# Side-chain replacements in a nanobody against a ClpA/ClpB-like protein

The target is a ClpA/ClpB-like protein from Microbacterium, possibly a single domain of it.

Target sequence: MESIARFRSTMTTAGRVAATEKSPVSAEHVAFALASESAAEHPVAGRVREYGDLRGWGSGDERRGLAERIGLRRRPACEPTLQREIERAAAGGDPDVRAVLRSMHRRGELVDLSEFVSASGLDLAGWLGADDD

Starting nanobody, numbered sequentially along the chain: QVQLVESGGALVQPGGSLRLSCAASGFTGPIKIVRWYRQAPGKEREWVAGMRTDSGLASYEDSVKGRFTISRDDARNTVYLQMNSLKPEDTAVYYCNVDTYEDYWGQGTQVTVSS

Structure prediction before any mutation:
């Protein structure tokens, strides 16, 4: 039950990020959203946040004082590969953002983020495999 | 007074190179991130590159990776965008932007890539 609420919250955040750049929701947007929601300091999550900060992803919600224009716009659809993995996770029971991202990583949808993280000697896959609770 | 002034835009042929400059002044706080954006005719403004000022750590949009390089001259408080192997798809007005004043946009500089 709690995992479904977390999943929805993460996907809502990812959707807002994608909307600021007028793009479909990507696995990278979801990874940034997950990293931004982490309660504990994790070096990989910090690096993922930095990746998004360089892209201007970190400040969208507070500047949405013009949110009426954006609120009139449909939330962006997910990229097809991401959408399929979300649907598969939902069909299997409680969806888990980390499981979706692990699958997207295996499919090569997080290569640029993974390379950015690896440049600091860190491992994206390790963070995605970690159990937070 | 806060100012962001972009310059260096020109008309070039495909395969050509340009270097854009962003001069920032009048900022009261530290600028930690500088970003380049572009807006093609009839399209929304899109992110091109970003760089941290303290480390030089940079990231690039996929379509410009390997062709564009963001850099900085600390002594002059100036950020550059080196653009190589230019394509017609790179035609746009280019803007710089800083984390401290993310809603502030200058006039930009026009880059046109055409034969």
């Amino acid at each position: 039950m709690e995992s479904i609420a977390r999943f929805r919250s993460t996907m809502t955040t990812a959707g807002r990020v994608a909307a600021t750049e007028k793009s479909p929701v990507s696995a990278e947007h979801v990874a940034f959203a997950l990293a931004s929601e982490s309660a504990a300091e994790h070096p990989v999550a910090g690096r993922v946040r930095e990746y998004g900060d360089l892209r201007g992803w970190g400040s969208g919600d507070e500047r949405r004082g013009l949110a009426e224009r954006i609120g009139l716009r449909r939330r962006p659809a997910c990229e097809p590969t991401l959408q399929r993995e979300i649907e598969r996770a939902a069909a299997g029971g409680d969806p888990d953002v980390r499981a979706v991202l692990r699958s997207m990583h295996r499919r090569g949808e997080l290569v640029d983020l993974s390379e950015f993280v690896s440049a600091s000697g860190l491992d994206l896959a390790g963070w995605l495999g970690a159990d937070d609770d | 007074q806060v100012q962001l002034v972009e310059s260096g835009g020109a008309l070039v042929q495909p395969g050509g190179s340009l270097r854009l400059s962003c001069a920032a002044s009048g900022f009261t706080g530290p600028i930690k991130i500088v970003r380049w954006y572009r807006q093609a005719p009839g399209k929304e403004r899109e992110w091109v590159a970003g760089m941290r000022t303290d480390s030089g750590l940079a990231s690039y949009e996929d379509s410009v990776k390997g062709r564009f390089t963001i850099s900085r001259d600390d002594a002059r408080n100036t950020v550059y965008l080196q653009m190589n192997s230019l394509k017609p798809e790179d035609t746009a007005v280019y803007y710089c932007n800083v984390d401290t004043y993310e809603d502030y946009w200058g006039q930009g500089t026009q880059v046109t890539v055409s034969s």

Every structure here, and every gain, loss or lack of change, is a computed estimate rather than a measurement.

## 1. p.Arg35Lys/p.Asp99Val

This variant ranks far lower than the starting design, our first reference. In the binder's CDR1, Arg35 hydrogen-bonds to the backbone of target Asp53 and rests against Gly56, while Asp99 in CDR3 has no stable contact. The variant cannot be placed reliably on the target. Lysine keeps the charge but lacks arginine's broad hydrogen-bonding head, which may matter here.

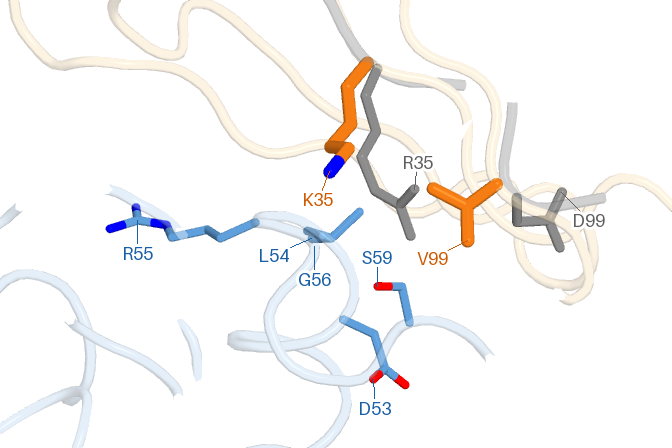
The p.Arg35Lys/p.Asp99Val replacements near target Asp53 and Gly56, with old side chains gray, new ones orange and target residues blue. Dashes in these pictures mark polar contacts in a single prediction; the discussion ignores those that don't recur across predictions.

## 2. p.Arg52Val/p.Leu57Pro/p.Asp103Ala

These replacements are predicted to be severely damaging. Binder Arg52 and Asp103 form salt bridges with target Glu50 and Arg63, respectively, and Leu57 in CDR2 lies against target Arg47, Leu54 and Phe116. Valine and alanine cannot form those bridges, and proline constrains the backbone. Any of these could explain why no convincing complex emerges.

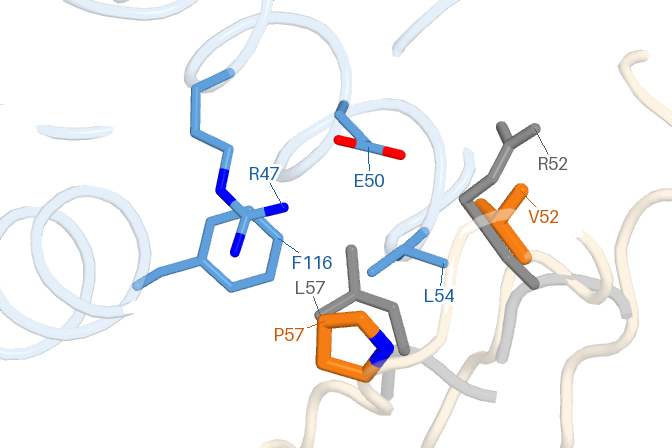
The p.Arg52Val/p.Leu57Pro replacements, overlaid on the reference pose near target Arg47, Glu50, Leu54 and Phe116.

## 3. p.Ile33Lys/p.Ser59Thr/p.Asp103Glu

The variant falls far below the reference. Binder Ile33 packs against target Asp53 and Leu54, and binder Ser59 touches Leu54 while hydrogen-bonding to Arg55. Threonine keeps the hydroxyl, and Glu103 keeps the charge that paired with target Arg63, yet the pose becomes uncertain. Lysine's charge beside Leu54 is one suspect.

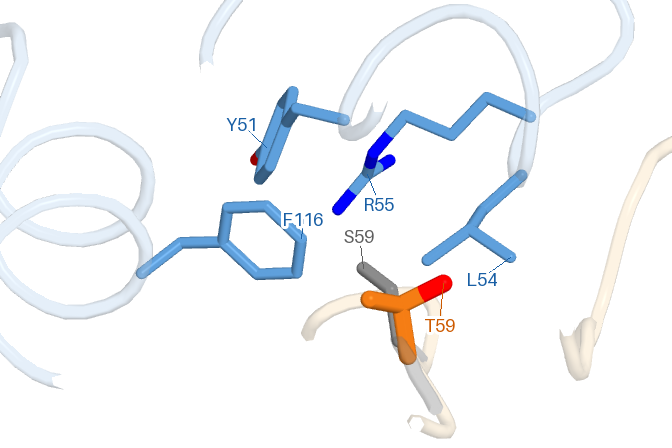
The p.Ser59Thr replacement, overlaid on the reference pose near target Leu54, Arg55 and Phe116.

## 4. p.Ile33Arg/p.Arg35Tyr/p.Ser59Val

This combination ranks lower. It changes binder residues that meet the target between Asp53 and Gly56, and leaves no dependable pose. Valine cannot make Ser59's hydrogen bond to target Arg55, and a rigid tyrosine may not reach the backbone as Arg35 does. An arginine at position 33 evidently does not make up for these changes.

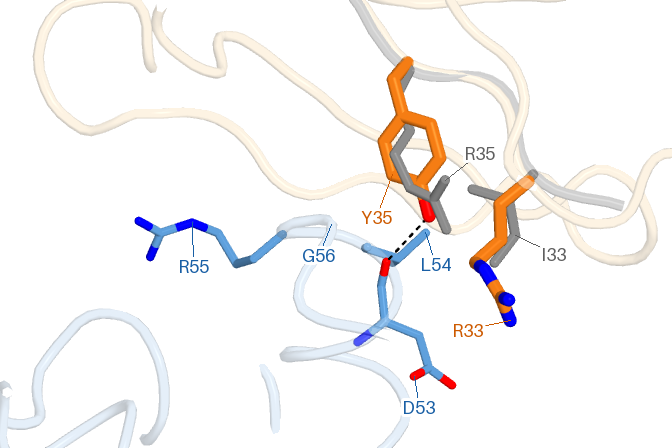
The p.Ile33Arg/p.Arg35Tyr replacements beside target Asp53, Leu54, Arg55 and Gly56.

## 5. p.Ser55Thr/p.Tyr101Asp

The pair is predicted to be advantageous and becomes the reference. Neither binder position 55 in CDR2 nor 101 in CDR3 holds a steady contact before or after, and binder Glu102 loses its hydrogen bond to target Ser59. The contacts do not explain the gain, though an effect on loop shape is possible.

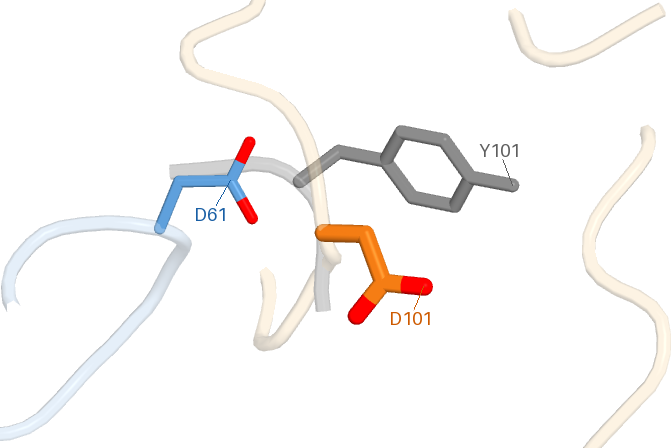
The p.Tyr101Asp replacement and target Asp61, with the old binder overlaid on the new pose.

## 6. p.Ile33Lys/p.Ser59Met/p.Asp101Asn

Against the new reference, this variant ranks much lower. Binder Ser59 now nestles against target Leu54 and Phe116 while still bonding to Arg55. Methionine is larger and has no hydroxyl, and lysine again displaces Ile33 from beside Leu54. Either seems a likelier cause of the unresolved pose than position 101, which had no lasting contact.

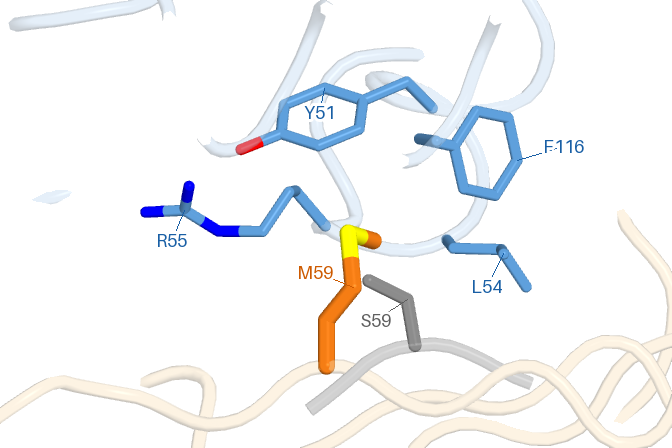
The p.Ser59Met replacement beside target Leu54, Arg55 and Phe116.

## 7. p.Leu57Gln/p.Ala58Phe/p.Asp101Arg

Heavy damage is predicted for this set. Binder Leu57 sits against target Arg47, Glu50, Leu54 and Phe116, and Ala58 just grazes the last two. Glutamine brings a polar amide to a partly greasy patch, phenylalanine adds bulk next door, and Arg101 reverses a CDR3 charge. With no reliable pose, their effects cannot be separated.

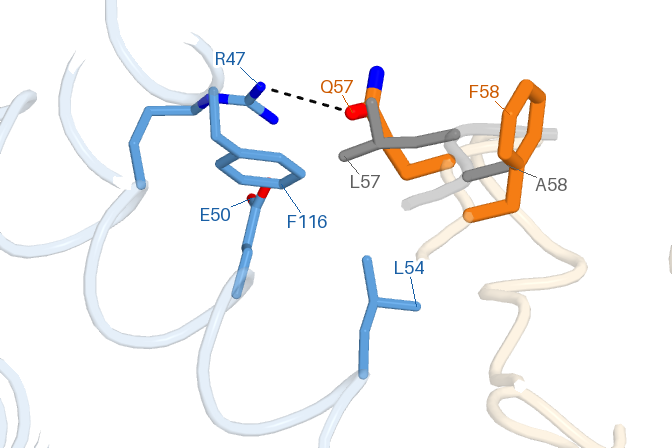
The p.Leu57Gln/p.Ala58Phe replacements near target Arg47, Glu50, Leu54 and Phe116.

## 8. p.Ile33Val/p.Arg35Trp/p.Ser59Lys

The variant ranks far lower. In the reference, binder Arg35 bonds to the backbone of target Asp53 and Leu54, an arrangement tryptophan is unlikely to copy. Valine shortens the side chain covering those residues, and Lys59 would put a positive charge near target Arg55. No clear docking position remains.

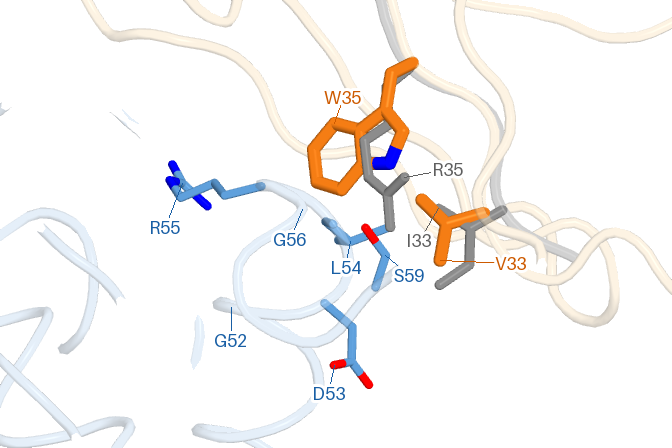
The p.Ile33Val/p.Arg35Trp replacements, overlaid on the reference pose near target Asp53, Leu54 and Gly56.

## 9. p.Lys32Glu/p.Asp99Glu/p.Asp103Asn

This variant ranks higher and is carried forward as the reference. Binder position 32 in CDR1 makes no steady contact in either form. Position 99 gives up a faint touch on target Ser59, while position 103, by now without its original salt bridge, gains a light contact with target Arg63. Such small shifts do not account for the improvement.

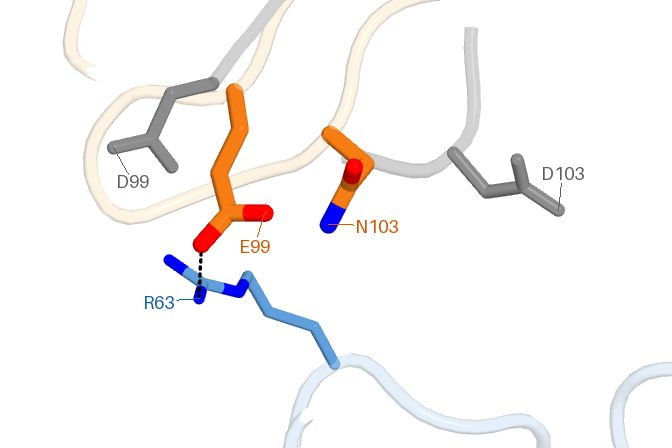
The p.Asp99Glu/p.Asp103Asn replacements and target Arg63, with the old binder overlaid on the new pose.

## 10. p.Gly50Trp/p.Ser59Phe/p.Glu99Gln

These replacements are predicted to be strongly damaging. Binder Gly50 in CDR2 brushes target Leu54, Ser59 packs against Leu54 and Phe116, and Glu99 has no stable partner. Aromatic rings might seem suited to a hydrophobic patch, but the complex is no longer well defined. There may simply be too little room.

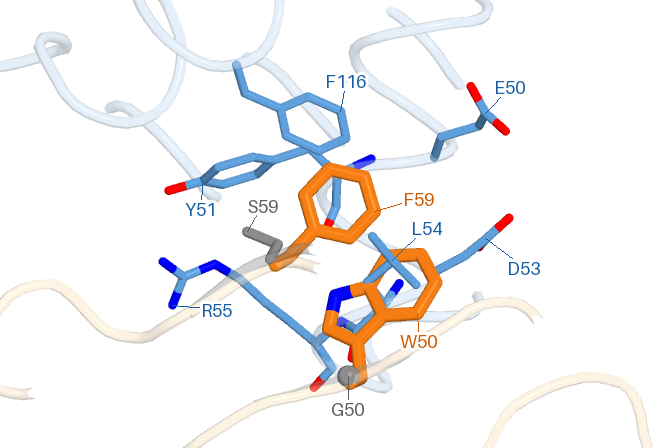
The p.Gly50Trp/p.Ser59Phe replacements, overlaid on the reference pose near target Leu54, Arg55 and Phe116.

## 11. p.Gly50Asn/p.Arg52Val/p.Asp101Glu

The result is a steep drop in rank, with an uncertain pose. Asparagine adds a polar side chain where binder Gly50 approaches target Leu54. Arg52 only skims target Glu50 and Leu54 in this reference, but valine removes its positive charge from an acidic neighborhood. The mild change at 101 affects no steady contact.

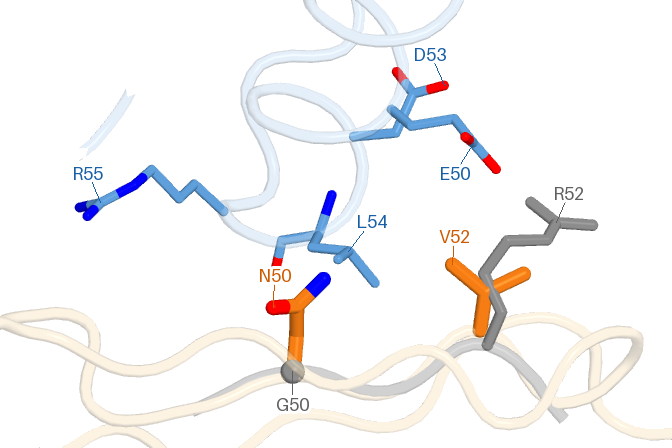
The p.Gly50Asn/p.Arg52Val replacements, overlaid on the reference pose near target Glu50, Asp53 and Leu54.

## 12. p.Arg52His/p.Asp101Ser/p.Glu102Tyr

This set also ranks far lower, and its placement is unresolved. Histidine is shorter than binder Arg52 and mostly uncharged, so it probably complements target Glu50 less well. Neither CDR3 residue holds a steady contact in the reference, although removing their negative charges could matter near target Arg63.

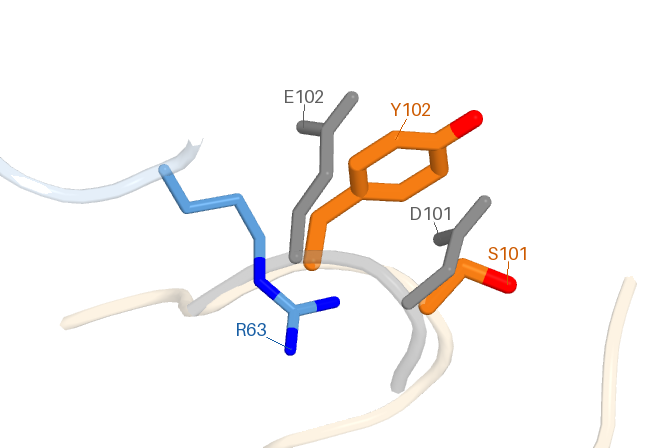
The p.Asp101Ser/p.Glu102Tyr replacements, overlaid on the reference pose with target Arg63.

## 13. p.Arg35Asn/p.Arg52Phe/p.Leu57Ile

The prediction for this variant is severe damage, with no trustworthy pose. Asparagine is probably too short for binder Arg35's bonds to the target backbone, and phenylalanine offers no charge to target Glu50. Isoleucine keeps the hydrophobic character of Leu57, which lies against target Arg47, Glu50 and Phe116, so the lost arginines are the stronger suspects.

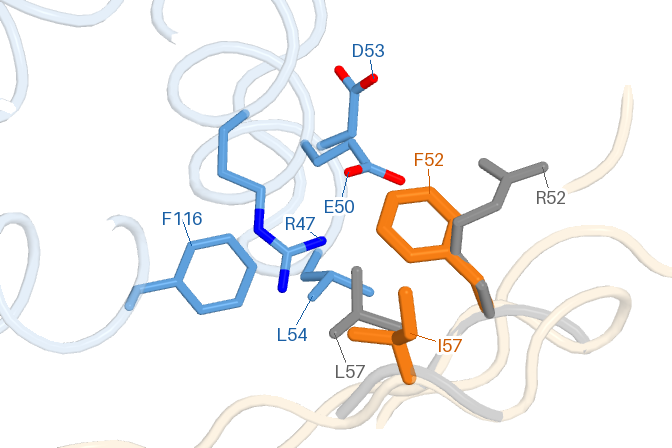
The p.Arg52Phe/p.Leu57Ile replacements, overlaid on the reference pose near target Arg47, Glu50 and Phe116.

## 14. p.Met51Val/p.Leu57Trp/p.Thr100Glu

The variant lands well below the reference, a large loss. Binder Met51 makes only glancing contact with target Leu54, and Thr100 has no steady contact. Tryptophan may be too bulky for Leu57's place between target Arg47 and Phe116, but the modelled complex is too uncertain to confirm a clash.

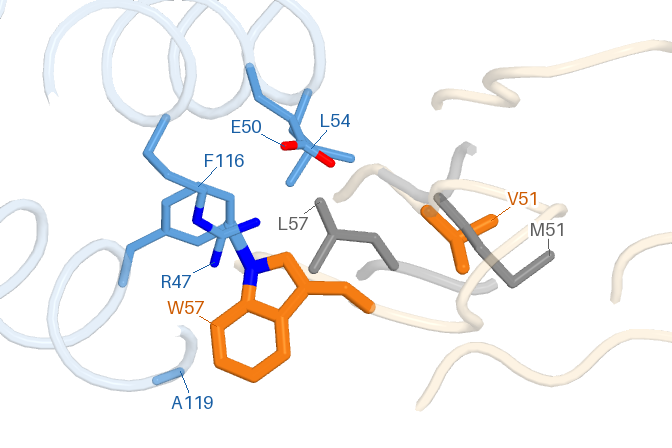
The p.Met51Val/p.Leu57Trp replacements near target Arg47, Leu54 and Phe116.

## 15. p.Thr53Val/p.Leu57Ile/p.Ala58Thr

These CDR2 replacements are predicted to be advantageous and give the next reference. Binder Ile57 keeps the packing against target Arg47 and Phe116 but no longer meets Glu50. Thr58 grazes target Leu54 and Phe116 as alanine did, and position 53 remains without a steady contact.

Meanwhile, the unchanged binder Arg52 gains a salt bridge with target Asp53. The new side chains, all branched close to the backbone, may settle the loop in a shape that helps this pairing, though none can be credited alone. The result also suggests that isoleucine was not the main problem in variant 13.

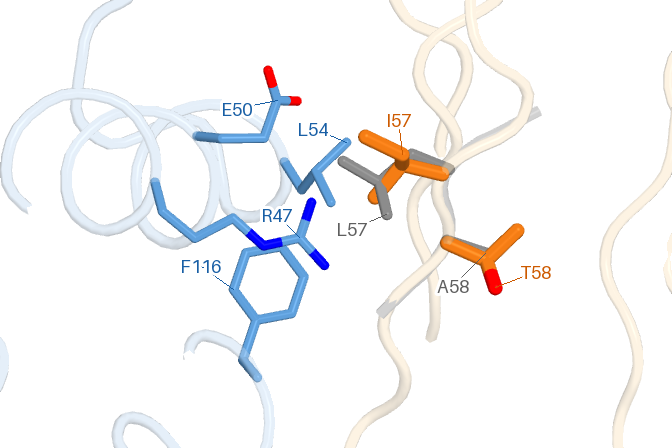
The p.Leu57Ile/p.Ala58Thr replacements beside target Arg47, Glu50, Leu54 and Phe116.

## 16. p.Ile33Thr/p.Arg35Lys

The pair ranks far lower and yields no credible pose. Threonine makes binder position 33 smaller and more polar against target Asp53 and Leu54, while lysine replaces the arginine that bonds to their backbone. As in variant 1, keeping a positive charge at 35 does not rescue the design, although lysine again has a companion replacement.

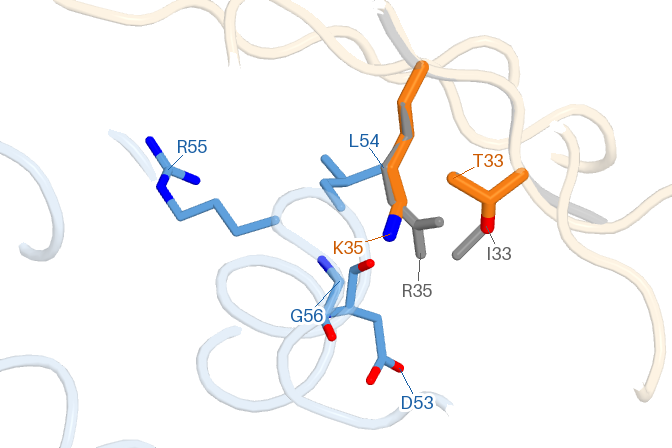
The p.Ile33Thr/p.Arg35Lys replacements, overlaid on the reference pose near target Asp53, Leu54 and Gly56.

## 17. p.Gly50Glu/p.Arg52Tyr/p.Ile57Lys

This combination is predicted to be highly damaging. Tyrosine cannot keep binder Arg52's salt bridges with target Glu50 and Asp53. Lysine brings a positive charge to where Ile57 meets target Arg47 and Phe116, and glutamate puts a negative one by target Leu54. Each could contribute to the loss of a defined pose.

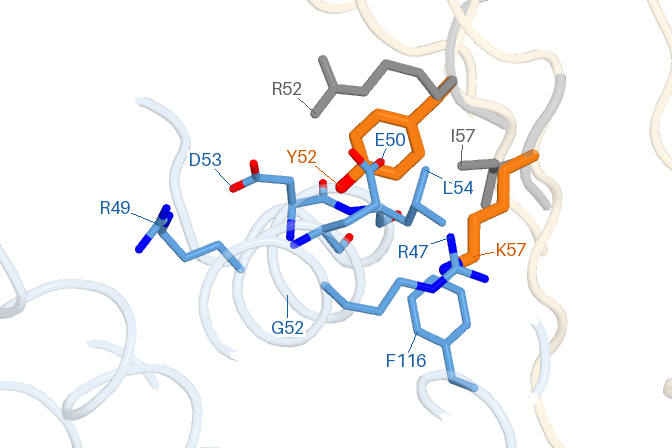
The p.Arg52Tyr/p.Ile57Lys replacements, overlaid on the reference pose near target Arg47, Glu50, Asp53 and Phe116.

## The resulting design

The best design is variant 15, which also carries the replacements from variants 5 and 9. It ranks far higher than the start, and its predicted interface is moderately confident.

Final sequence: QVQLVESGGALVQPGGSLRLSCAASGFTGPIEIVRWYRQAPGKEREWVAGMRVDTGITSYEDSVKGRFTISRDDARNTVYLQMNSLKPEDTAVYYCNVETDENYWGQGTQVTVSS

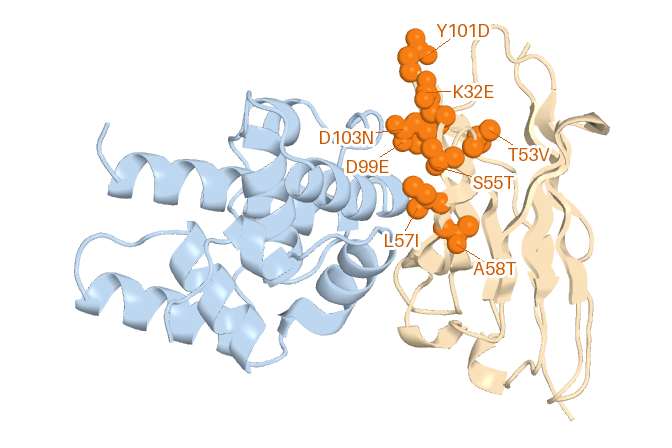
The final complex, with the target pale blue, the binder pale orange and side chains that differ from the start shown as orange spheres.

## What this target wants

The predictions favor a binder built around the target's helical Asp53, Leu54 and Arg55. Binder Ile33 supplies hydrophobic packing, and Arg35 and framework Trp47 hydrogen-bond to the backbone. A small hydroxyl-bearing Ser59 fits against Leu54 and Phe116 and bonds to Arg55, while Gly50 presumably leaves room for Leu54. Binder Arg52 pairs with target Glu50 and Asp53, and a medium aliphatic residue at 57, leucine or isoleucine, covers Arg47 and Phe116.

Around this core, binder Glu44 and Lys65 form salt bridges with target Lys22 and Asp112. Binder Asn103 bonds to target Ser59, and Trp105 rests on Arg63. Like charges remain between binder Arg45 and target Arg63, and between binder Asp62 and target Asp112, but changes there are untested.

The predictions argue against bulk or charge at binder positions 50, 57 and 59, polar residues at 33, and giving up Arg35 or Arg52. Because replacements always came in groups, these are patterns rather than isolated effects. The predicted gains all come from keeping the core chemistry and adjusting the loops around it.